# Editing a minibinder against a Vibrio HPt domain-containing protein

The target was an HPt domain-containing protein from Vibrio.

Target sequence: MLVLNPKALDKMKTDVGEAHLPVLLECFIGELEEYIVLLNRTDNSDKICADISHSLKSSAASFGADALLQIAIQIDTAVKRNQTICSQKTKAKLIASLESTLAEYQRYL

Starting binder sequence: MNFFSSSSPARQEILEFLKIIAEGNLSPDEIIEIIDALAEKKKYLDEDSPDYAIARLLIRYLKKRLKEMQ

Co-folded model of the target and the binder:
């Protein structure tokens, strides 16, 4: 899975205009930064992981963050099955994916 | 769906707001008006849709800008 899918960004650039894509990227980057901060707090919350994963499904899909999208889908599916989702491994995987995605979109911007 | 469809009326209105936001030089009152308009459009969008996601992201960005100006 791609961290950044350039086909998605090319399509977005065509749809919104090249001059306007940077604002959308700044918005997405800001969302990623916020989620990293929330997840790195000392409290563990399945609700926080569930809320972030639900929001990421549409935003990651829209921006072509395909690797992040796959993790968000996995977590959202576990929530729908009423499973505990905020294991240390799952949280670490989500944070790592958010960090790699953030770095790639910052570099692209 | 990773991309916008240009045929949707809601999409067109969100794209118009994006252009205005990208040009800059918005007053606090103009920012508040755009936030309110985006929030109203969001009420009638599927929360799994790309349009909902973009509206949410723009509102968040504008609220941050508004706080920085105050």
């Amino acid at each position: 899975m791609l961290v950044l899918n350039p086909k998605a960004l090319d399509k977005m650039k065509t749809d919104v205009g090249e001059a306007h894509l940077p604002v959308l990227l700044e918005c997405f980057i800001g969302e990623l930064e916020e989620y990293i901060v929330l997840l790195n707090r000392t409290d563990n919350s399945d609700k926080i992981c569930a809320d972030i994963s639900h929001s990421l499904k549409s935003s990651a899909a829209s921006f072509g963050a395909d690797a992040l999208l796959q993790i968000a889908i996995q977590i959202d599916t576990a929530v729908k099955r009423n499973q505990t989702i905020c294991s240390q491994k799952t949280k670490a995987k989500l944070i790592a994916s958010l960090e790699s995605t953030l770095a790639e979109y910052q570099r692209y911007l | 769906m990773n991309f916008f469809s240009s045929s949707s009326p809601a999409r067109q209105e969100i794209l118009e707001f994006l252009k205005i936001i990208a040009e800059g030089n918005l007053s606090p009152d103009e920012i508040i008006e755009i936030i309110d308009a985006l929030a109203e459009k969001k009420k009638y969008l599927d929360e799994d849709s790309p349009d909902y996601a973009i509206a949410r992201l723009l509102i968040r960005y504008l609220k941050k800008r508004l706080k920085e100006m105050q």

Every structure and binding outcome described here was computed rather than measured.

## P50Q

With P50Q, predicted binding went up relative to the starting design. Pro50, in the binder's third helix, had only grazed the target's Ser62, whereas glutamine hydrogen-bonded to the target's Asp15. The binder's Arg56 also gained a hydrogen bond to the target's Tyr35. A polar side chain probably suited this polar patch better than proline's ring. This mutant became the baseline.

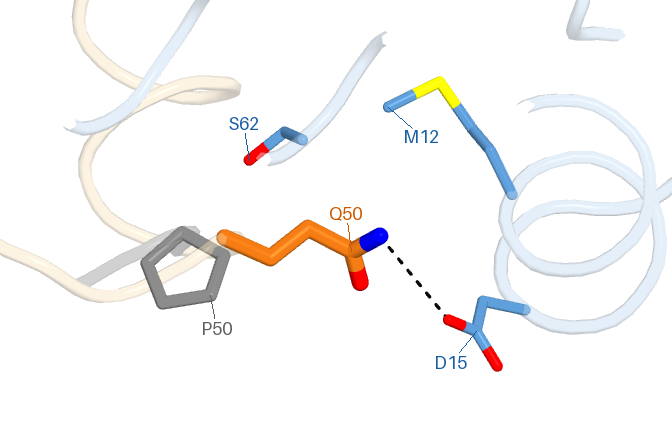
P50Q beside target Met12, Asp15 and Ser62, with the old side chain in gray, the new one in orange and target residues in blue. Each close-up shows one of several predicted models, with close polar atoms joined by dashes; the text counts only contacts that most of the models share.

## L18F, Q50H, R56E and L58F

Predicted affinity following L18F, Q50H, R56E and L58F fell far below the baseline's. The binder's Arg56 had formed a salt bridge with target Glu31 and hydrogen bonds to target Tyr35, Ser59 and the Ser55 backbone. Glutamate, which shares Glu31's charge, made no lasting contact.

Both new phenylalanines found hydrophobic partners, and binder His50 bonded to target Ser62 instead of Asp15, but the whole binder shifted position. The charge reversal was a plausible culprit, though it was not tested alone. None of the edits was kept.

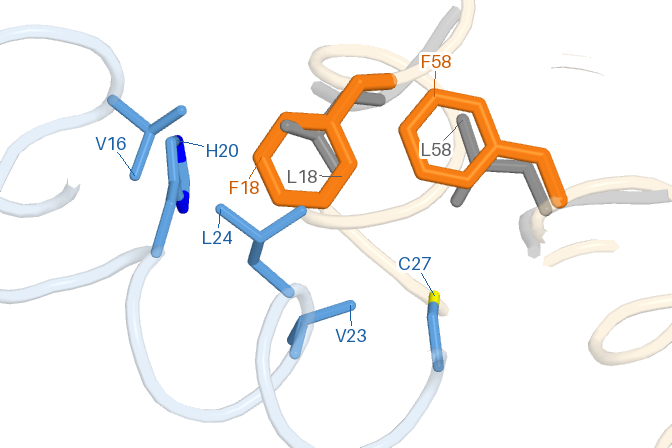
L18F and L58F with target Val16, His20, Val23, Leu24 and Cys27.

## Y61H

The Y61H mutant was expected to bind about as tightly as the baseline. In the binder's third helix, histidine rested against target Cys27 just as tyrosine had, suggesting that a smaller ring could do the same job. The baseline kept Tyr61.

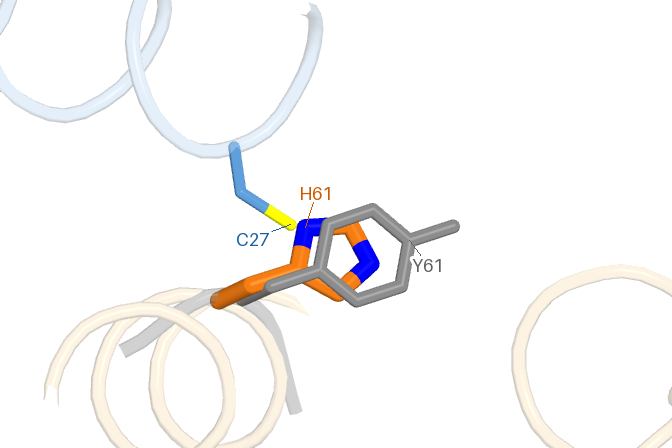
Y61H beside target Cys27.

## L18A, A22G, L57F and Y61T

With L18A, A22G, L57F and Y61T, predicted binding went down sharply. Leu18, in the binder's first helix, had nestled against target His20, Val23 and Leu24; alanine hardly reached that patch. Binder Leu57 had spanned target Cys27, Phe28, Glu31 and Phe63, while phenylalanine met only Ser59 and Phe63.

Binder Gly22 skimmed target Val23, and binder Thr61 still met target Cys27, but the binder settled differently overall. Poorer hydrophobic fit probably contributed, and the baseline stood.

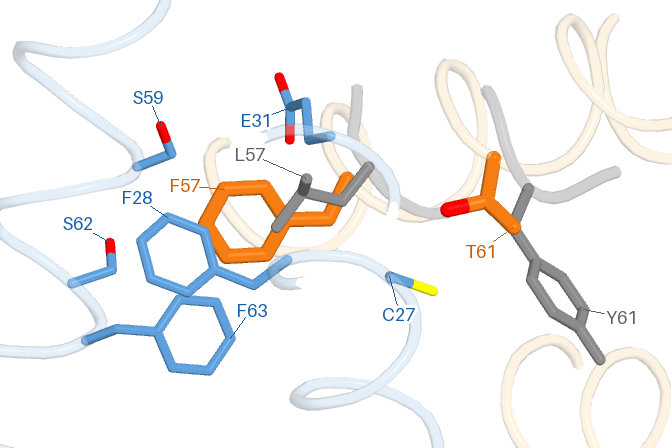
L57F and Y61T with target Cys27, Phe28, Glu31, Ser59, Ser62 and Phe63.

## R11H, Y52W, A53L and I59V

Computed affinity following R11H, Y52W, A53L and I59V stayed near the baseline's. The binder's His11 gained a hydrogen bond to the backbone of target Asp15, and binder Leu53 lay against target Ser58 and Ser59, as alanine had. The binder's Trp52 and Val59 had no consistent target partner.

Elsewhere, hydrogen bonds disappeared from binder Glu47 to target His54 and from binder Arg56 to target Tyr35 and Ser59. Gains and losses may have cancelled, and the mutant was set aside.

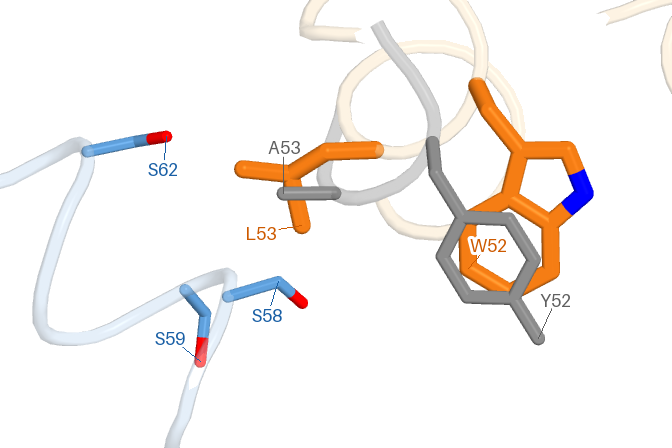
A53L and Y52W with target Ser58, Ser59 and Ser62.

## L58A

The L58A mutant was expected to bind more weakly than the baseline. Leu58, in the binder's third helix, had only brushed target Leu24 and Cys27, and alanine kept just the faint Cys27 contact. Small rearrangements elsewhere did not clearly explain the loss. Leucine may have helped support the binder's own helices, and it stayed.

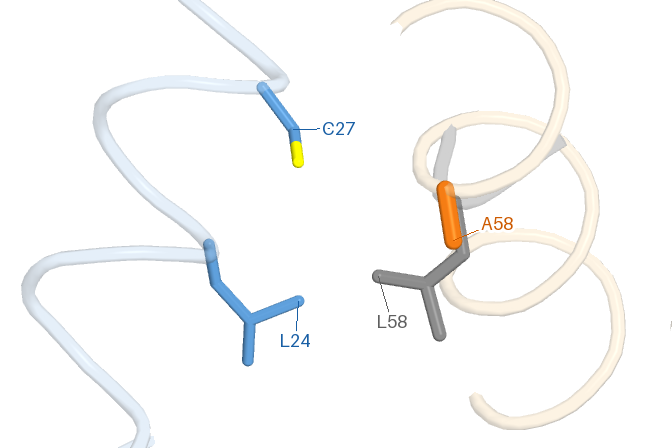
L58A with target Leu24 and Cys27.

## L18I, K19A, L57T and L58I

With L18I, K19A, L57T and L58I, modelled binding went down steeply. The binder's Ile18 kept leucine's partners, its Ile58 leaned on target Leu24, and its Ala19 nearly lost touch with target His20. Binder Thr57 still met target Cys27, Phe28 and Phe63, and hydrogen-bonded to target Glu31.

Those contacts hardly accounted for so large a drop. Isoleucine and threonine branch close to the backbone and may have fitted these helices less well, and threonine also brought polarity to a greasy patch. The baseline was unchanged.

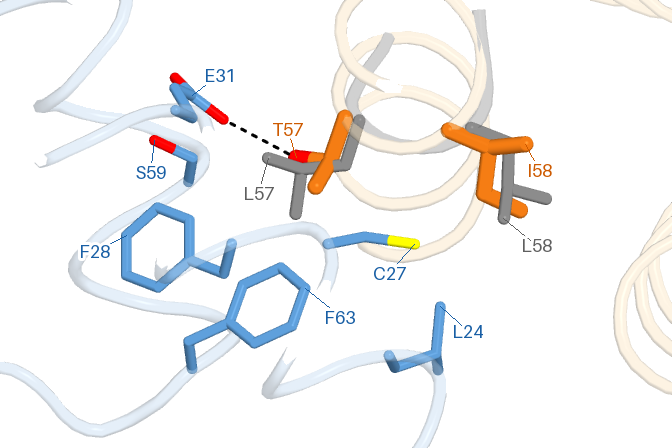
L57T and L58I with target Leu24, Cys27, Phe28, Glu31, Ser59 and Phe63.

## Q50D

Predicted affinity following Q50D was maintained at about the baseline level. The binder's Asp50 traded glutamine's hydrogen bond to target Asp15 for a salt bridge with target Lys11 and a hydrogen bond to target Ser62. Binder Arg11 also paired with Asp15. However, the new negative charge sat close to that same target aspartate, and repulsion may have offset the gains. Glutamine was retained.

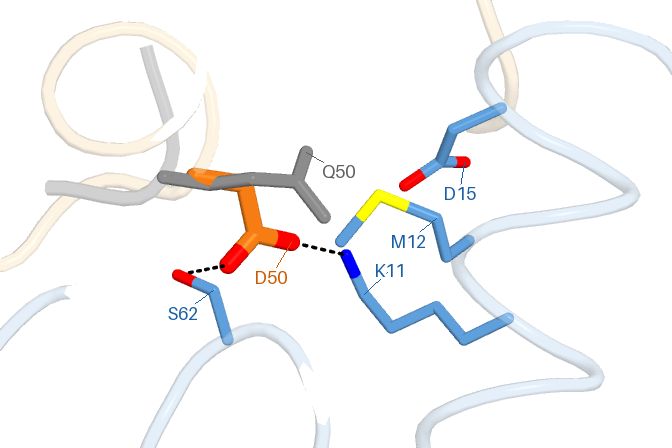
Q50D with target Lys11, Met12, Asp15 and Ser62.

## A53L

The A53L mutant was expected to bind more tightly than the baseline. In the binder's third helix, leucine met target Ser58 and Ser59 as alanine had, perhaps filling the space more completely. Binder Arg11 gained a hydrogen bond to the backbone of target Asp15, although binder Arg56 lost its bond to target Ser59.

The same edit had brought no net gain alongside R11H, Y52W and I59V, suggesting that those edits had masked its benefit. This mutant became the baseline, carrying P50Q and A53L.

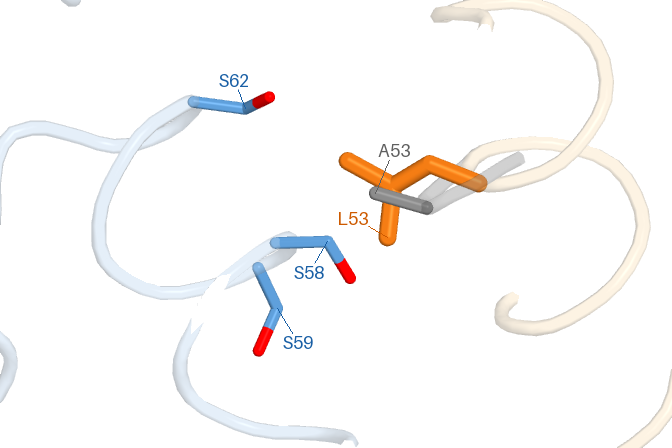
A53L with target Ser58, Ser59 and Ser62.

## R11F, R56S, R60Q and Y61S

With R11F, R56S, R60Q and Y61S, predicted binding went down a long way. The binder's Ser56 lost all of arginine's steady contacts, including the salt bridge to target Glu31. Binder Gln60 offered target Glu34 a hydrogen bond in place of a salt bridge.

Binder Phe11 lay against target Asp15 and Val16, and binder Ser61 still met target Cys27. Removing positive charge opposite an acidic surface seemed the likeliest cause, though no edit was isolated. All were discarded.

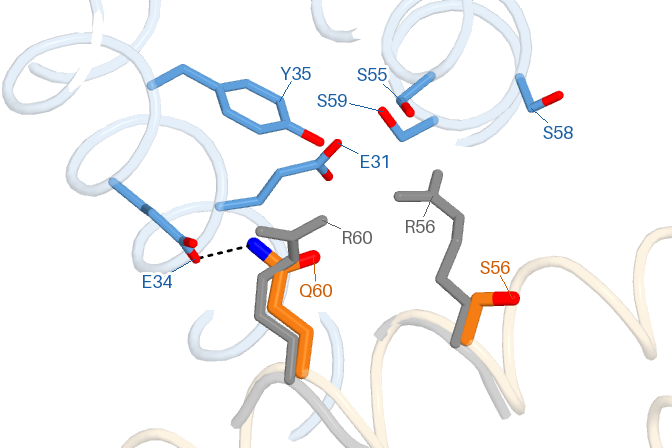
R60Q and R56S with target Glu31, Glu34, Tyr35, Ser55, Ser58 and Ser59.

## Y61L

Computed affinity following Y61L decreased relative to the baseline. Leucine still contacted target Cys27, but the binder's nearby Leu57 lost its contact with target Glu31. A flat ring may have fitted this spot better than a branched side chain, consistent with the tolerance for histidine. Tyrosine stayed.

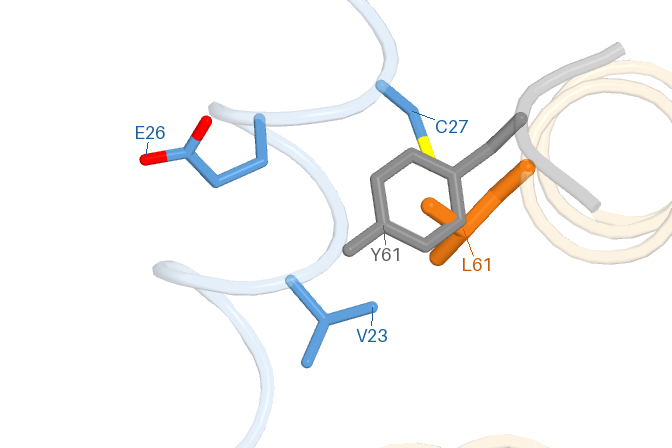
Y61L with target Val23, Glu26 and Cys27.

## Y61H on the A53L baseline

The Y61H mutant, now carrying A53L, was expected to bind about as tightly as the baseline. Histidine again preserved the contact with target Cys27, supporting the idea that the ring mattered more than tyrosine's hydroxyl. The baseline did not change.

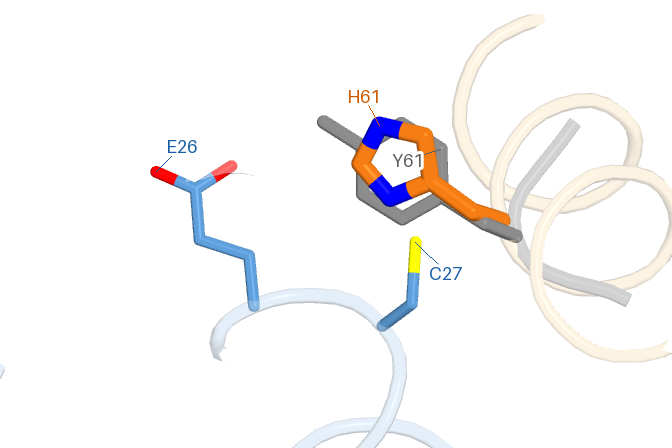
Y61H with target Glu26 and Cys27.

## L18Y, Q50Y, I54W and L57W

With L18Y, Q50Y, I54W and L57W, predicted binding went down heavily. Binder Tyr18 kept only target Val23 from leucine's partners, and binder Trp57 kept target Cys27 but lost Glu31 and Phe63. Binder Tyr50 spread over target Met12, Asp15, Val16 and Ser62 without glutamine's hydrogen bond, while binder Trp54 reached target His20 as well as Leu24.

Together, these large rings were probably too bulky for a close fit. The baseline stood.

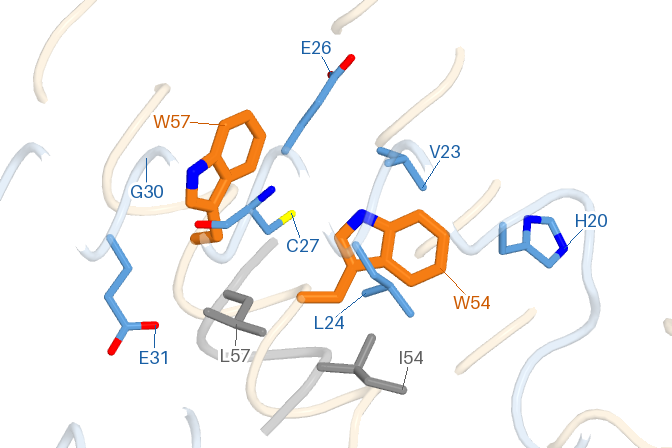
L57W and I54W with target His20, Val23, Leu24, Glu26, Cys27, Gly30 and Glu31.

## K19S, I20K, I21V and Y61H

Predicted affinity following K19S, I20K, I21V and Y61H increased over the baseline's. In the binder's first helix, Val21 settled against target Val23, which isoleucine had only grazed. The binder's Ser19 stayed at the fringe of target His20, its Lys20 had no regular target partner, and its His61 kept the contact with target Cys27. Binder Arg60 also regained contact with target Gly30.

Since Y61H alone had been neutral, the first-helix edits probably contributed, but none could be credited individually. All four entered the baseline.

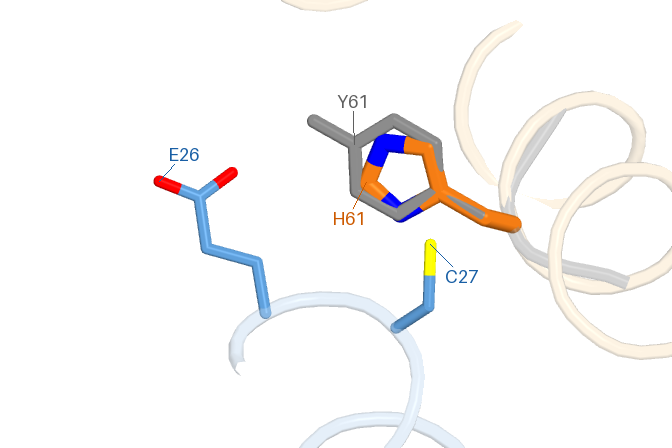
Y61H beside target Glu26 and Cys27.

## L18K

The L18K mutant was expected to bind far more weakly than the baseline. Lysine held on to target Val23 but gave up leucine's contacts with target His20 and Leu24. The binder's Val21, Leu53 and Arg60 also lost contacts. A charged side chain was probably costly to bury against this largely hydrophobic patch, and leucine stayed.

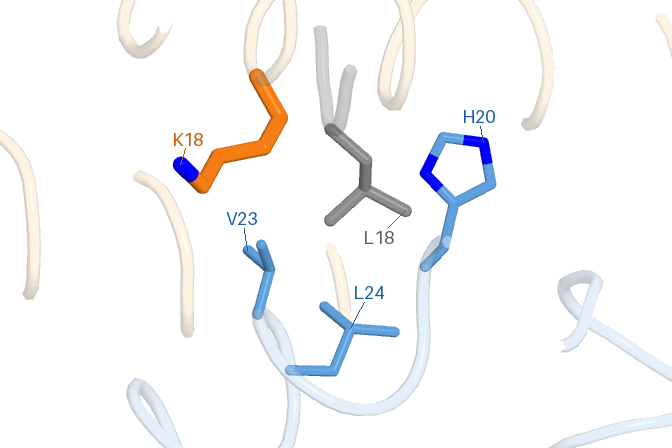
L18K with target His20, Val23 and Leu24.

## E68K

With E68K, predicted binding stayed roughly put. Neither glutamate nor lysine, near the end of the binder's third helix, made lasting contact with the target, which likely explained why reversing the charge mattered so little. The baseline kept Glu68.

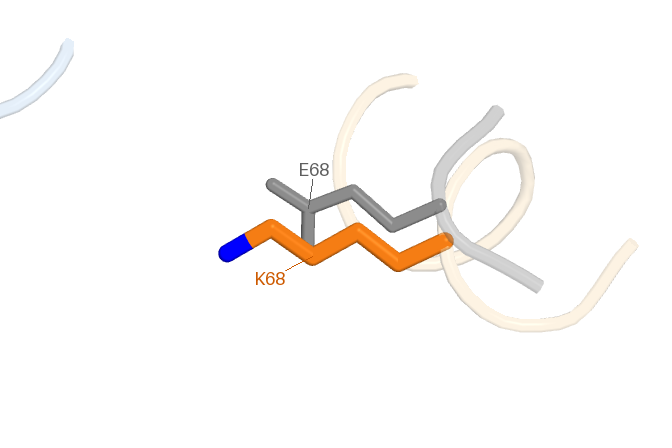
E68K, with no target residue close enough to be drawn.

## S8E

Computed affinity following S8E remained about level with the baseline's. This position lay in a binder loop, where neither serine nor glutamate had a regular target partner, so the added charge presumably had little to act on. The edit was not carried forward.

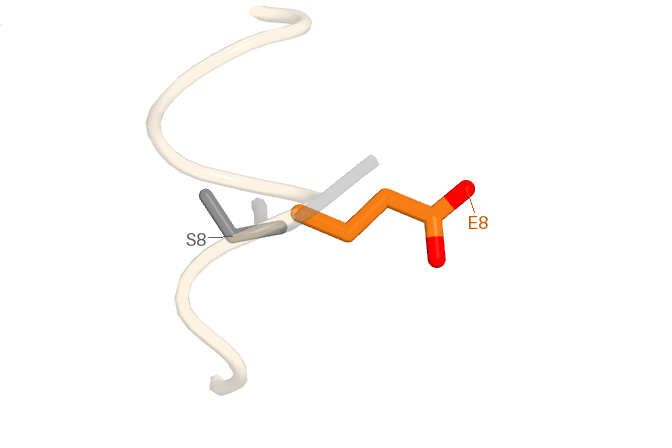
S8E, with no target residue near enough to show.

## L58Y

The L58Y mutant was expected to bind much more weakly than the baseline. Tyrosine pressed against target Val23 and Cys27, where leucine had only brushed Cys27. However, binder Val21 lost target Val23, and binder Gln50 lost its hold on target Asp15, including the hydrogen bond.

Since alanine had also hurt, this position seemed to need leucine's size and shape more than extra target contact. Leucine was retained.

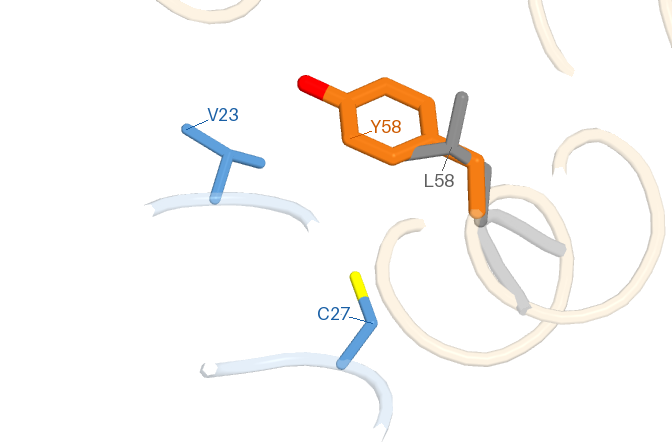
L58Y with target Val23 and Cys27.

## The final design

The best design carried K19S, I20K, I21V, P50Q, A53L and Y61H. It was predicted to bind far better than the starting design, with a confidently modelled interface.

Final binder sequence: MNFFSSSSPARQEILEFLSKVAEGNLSPDEIIEIIDALAEKKKYLDEDSQDYLIARLLIRHLKKRLKEMQ

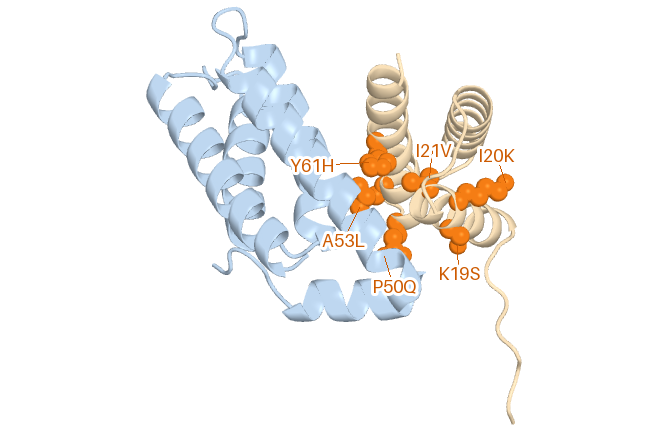
The final complex, with the target in pale blue, the binder in pale orange and side chains that differ from the start as orange spheres.

## What this target wants from a binder

The predictions favored a snug hydrophobic center: binder Leu18 against target His20, Val23 and Leu24, and binder Leu57 against target Cys27, Glu31 and Phe63. The binder's Leu15, Val21 and Ile54 extended that surface. Leucine also beat alanine at binder position 53, and both alanine and tyrosine at 58. At binder position 61, a tyrosine or histidine ring suited target Cys27.

Around that center, they favored polar partners for the target's acidic residues: binder Gln50 for Asp15, Arg56 for Glu31 and Arg60 for Glu34, although those arginines were only changed alongside other edits.

The predictions argued against placing lysine at binder position 18 and against shrinking or enlarging Leu58. With less certainty, because the edits came in groups, they also argued against crowding the center with large aromatic rings and removing the positive charges that faced the target's glutamates.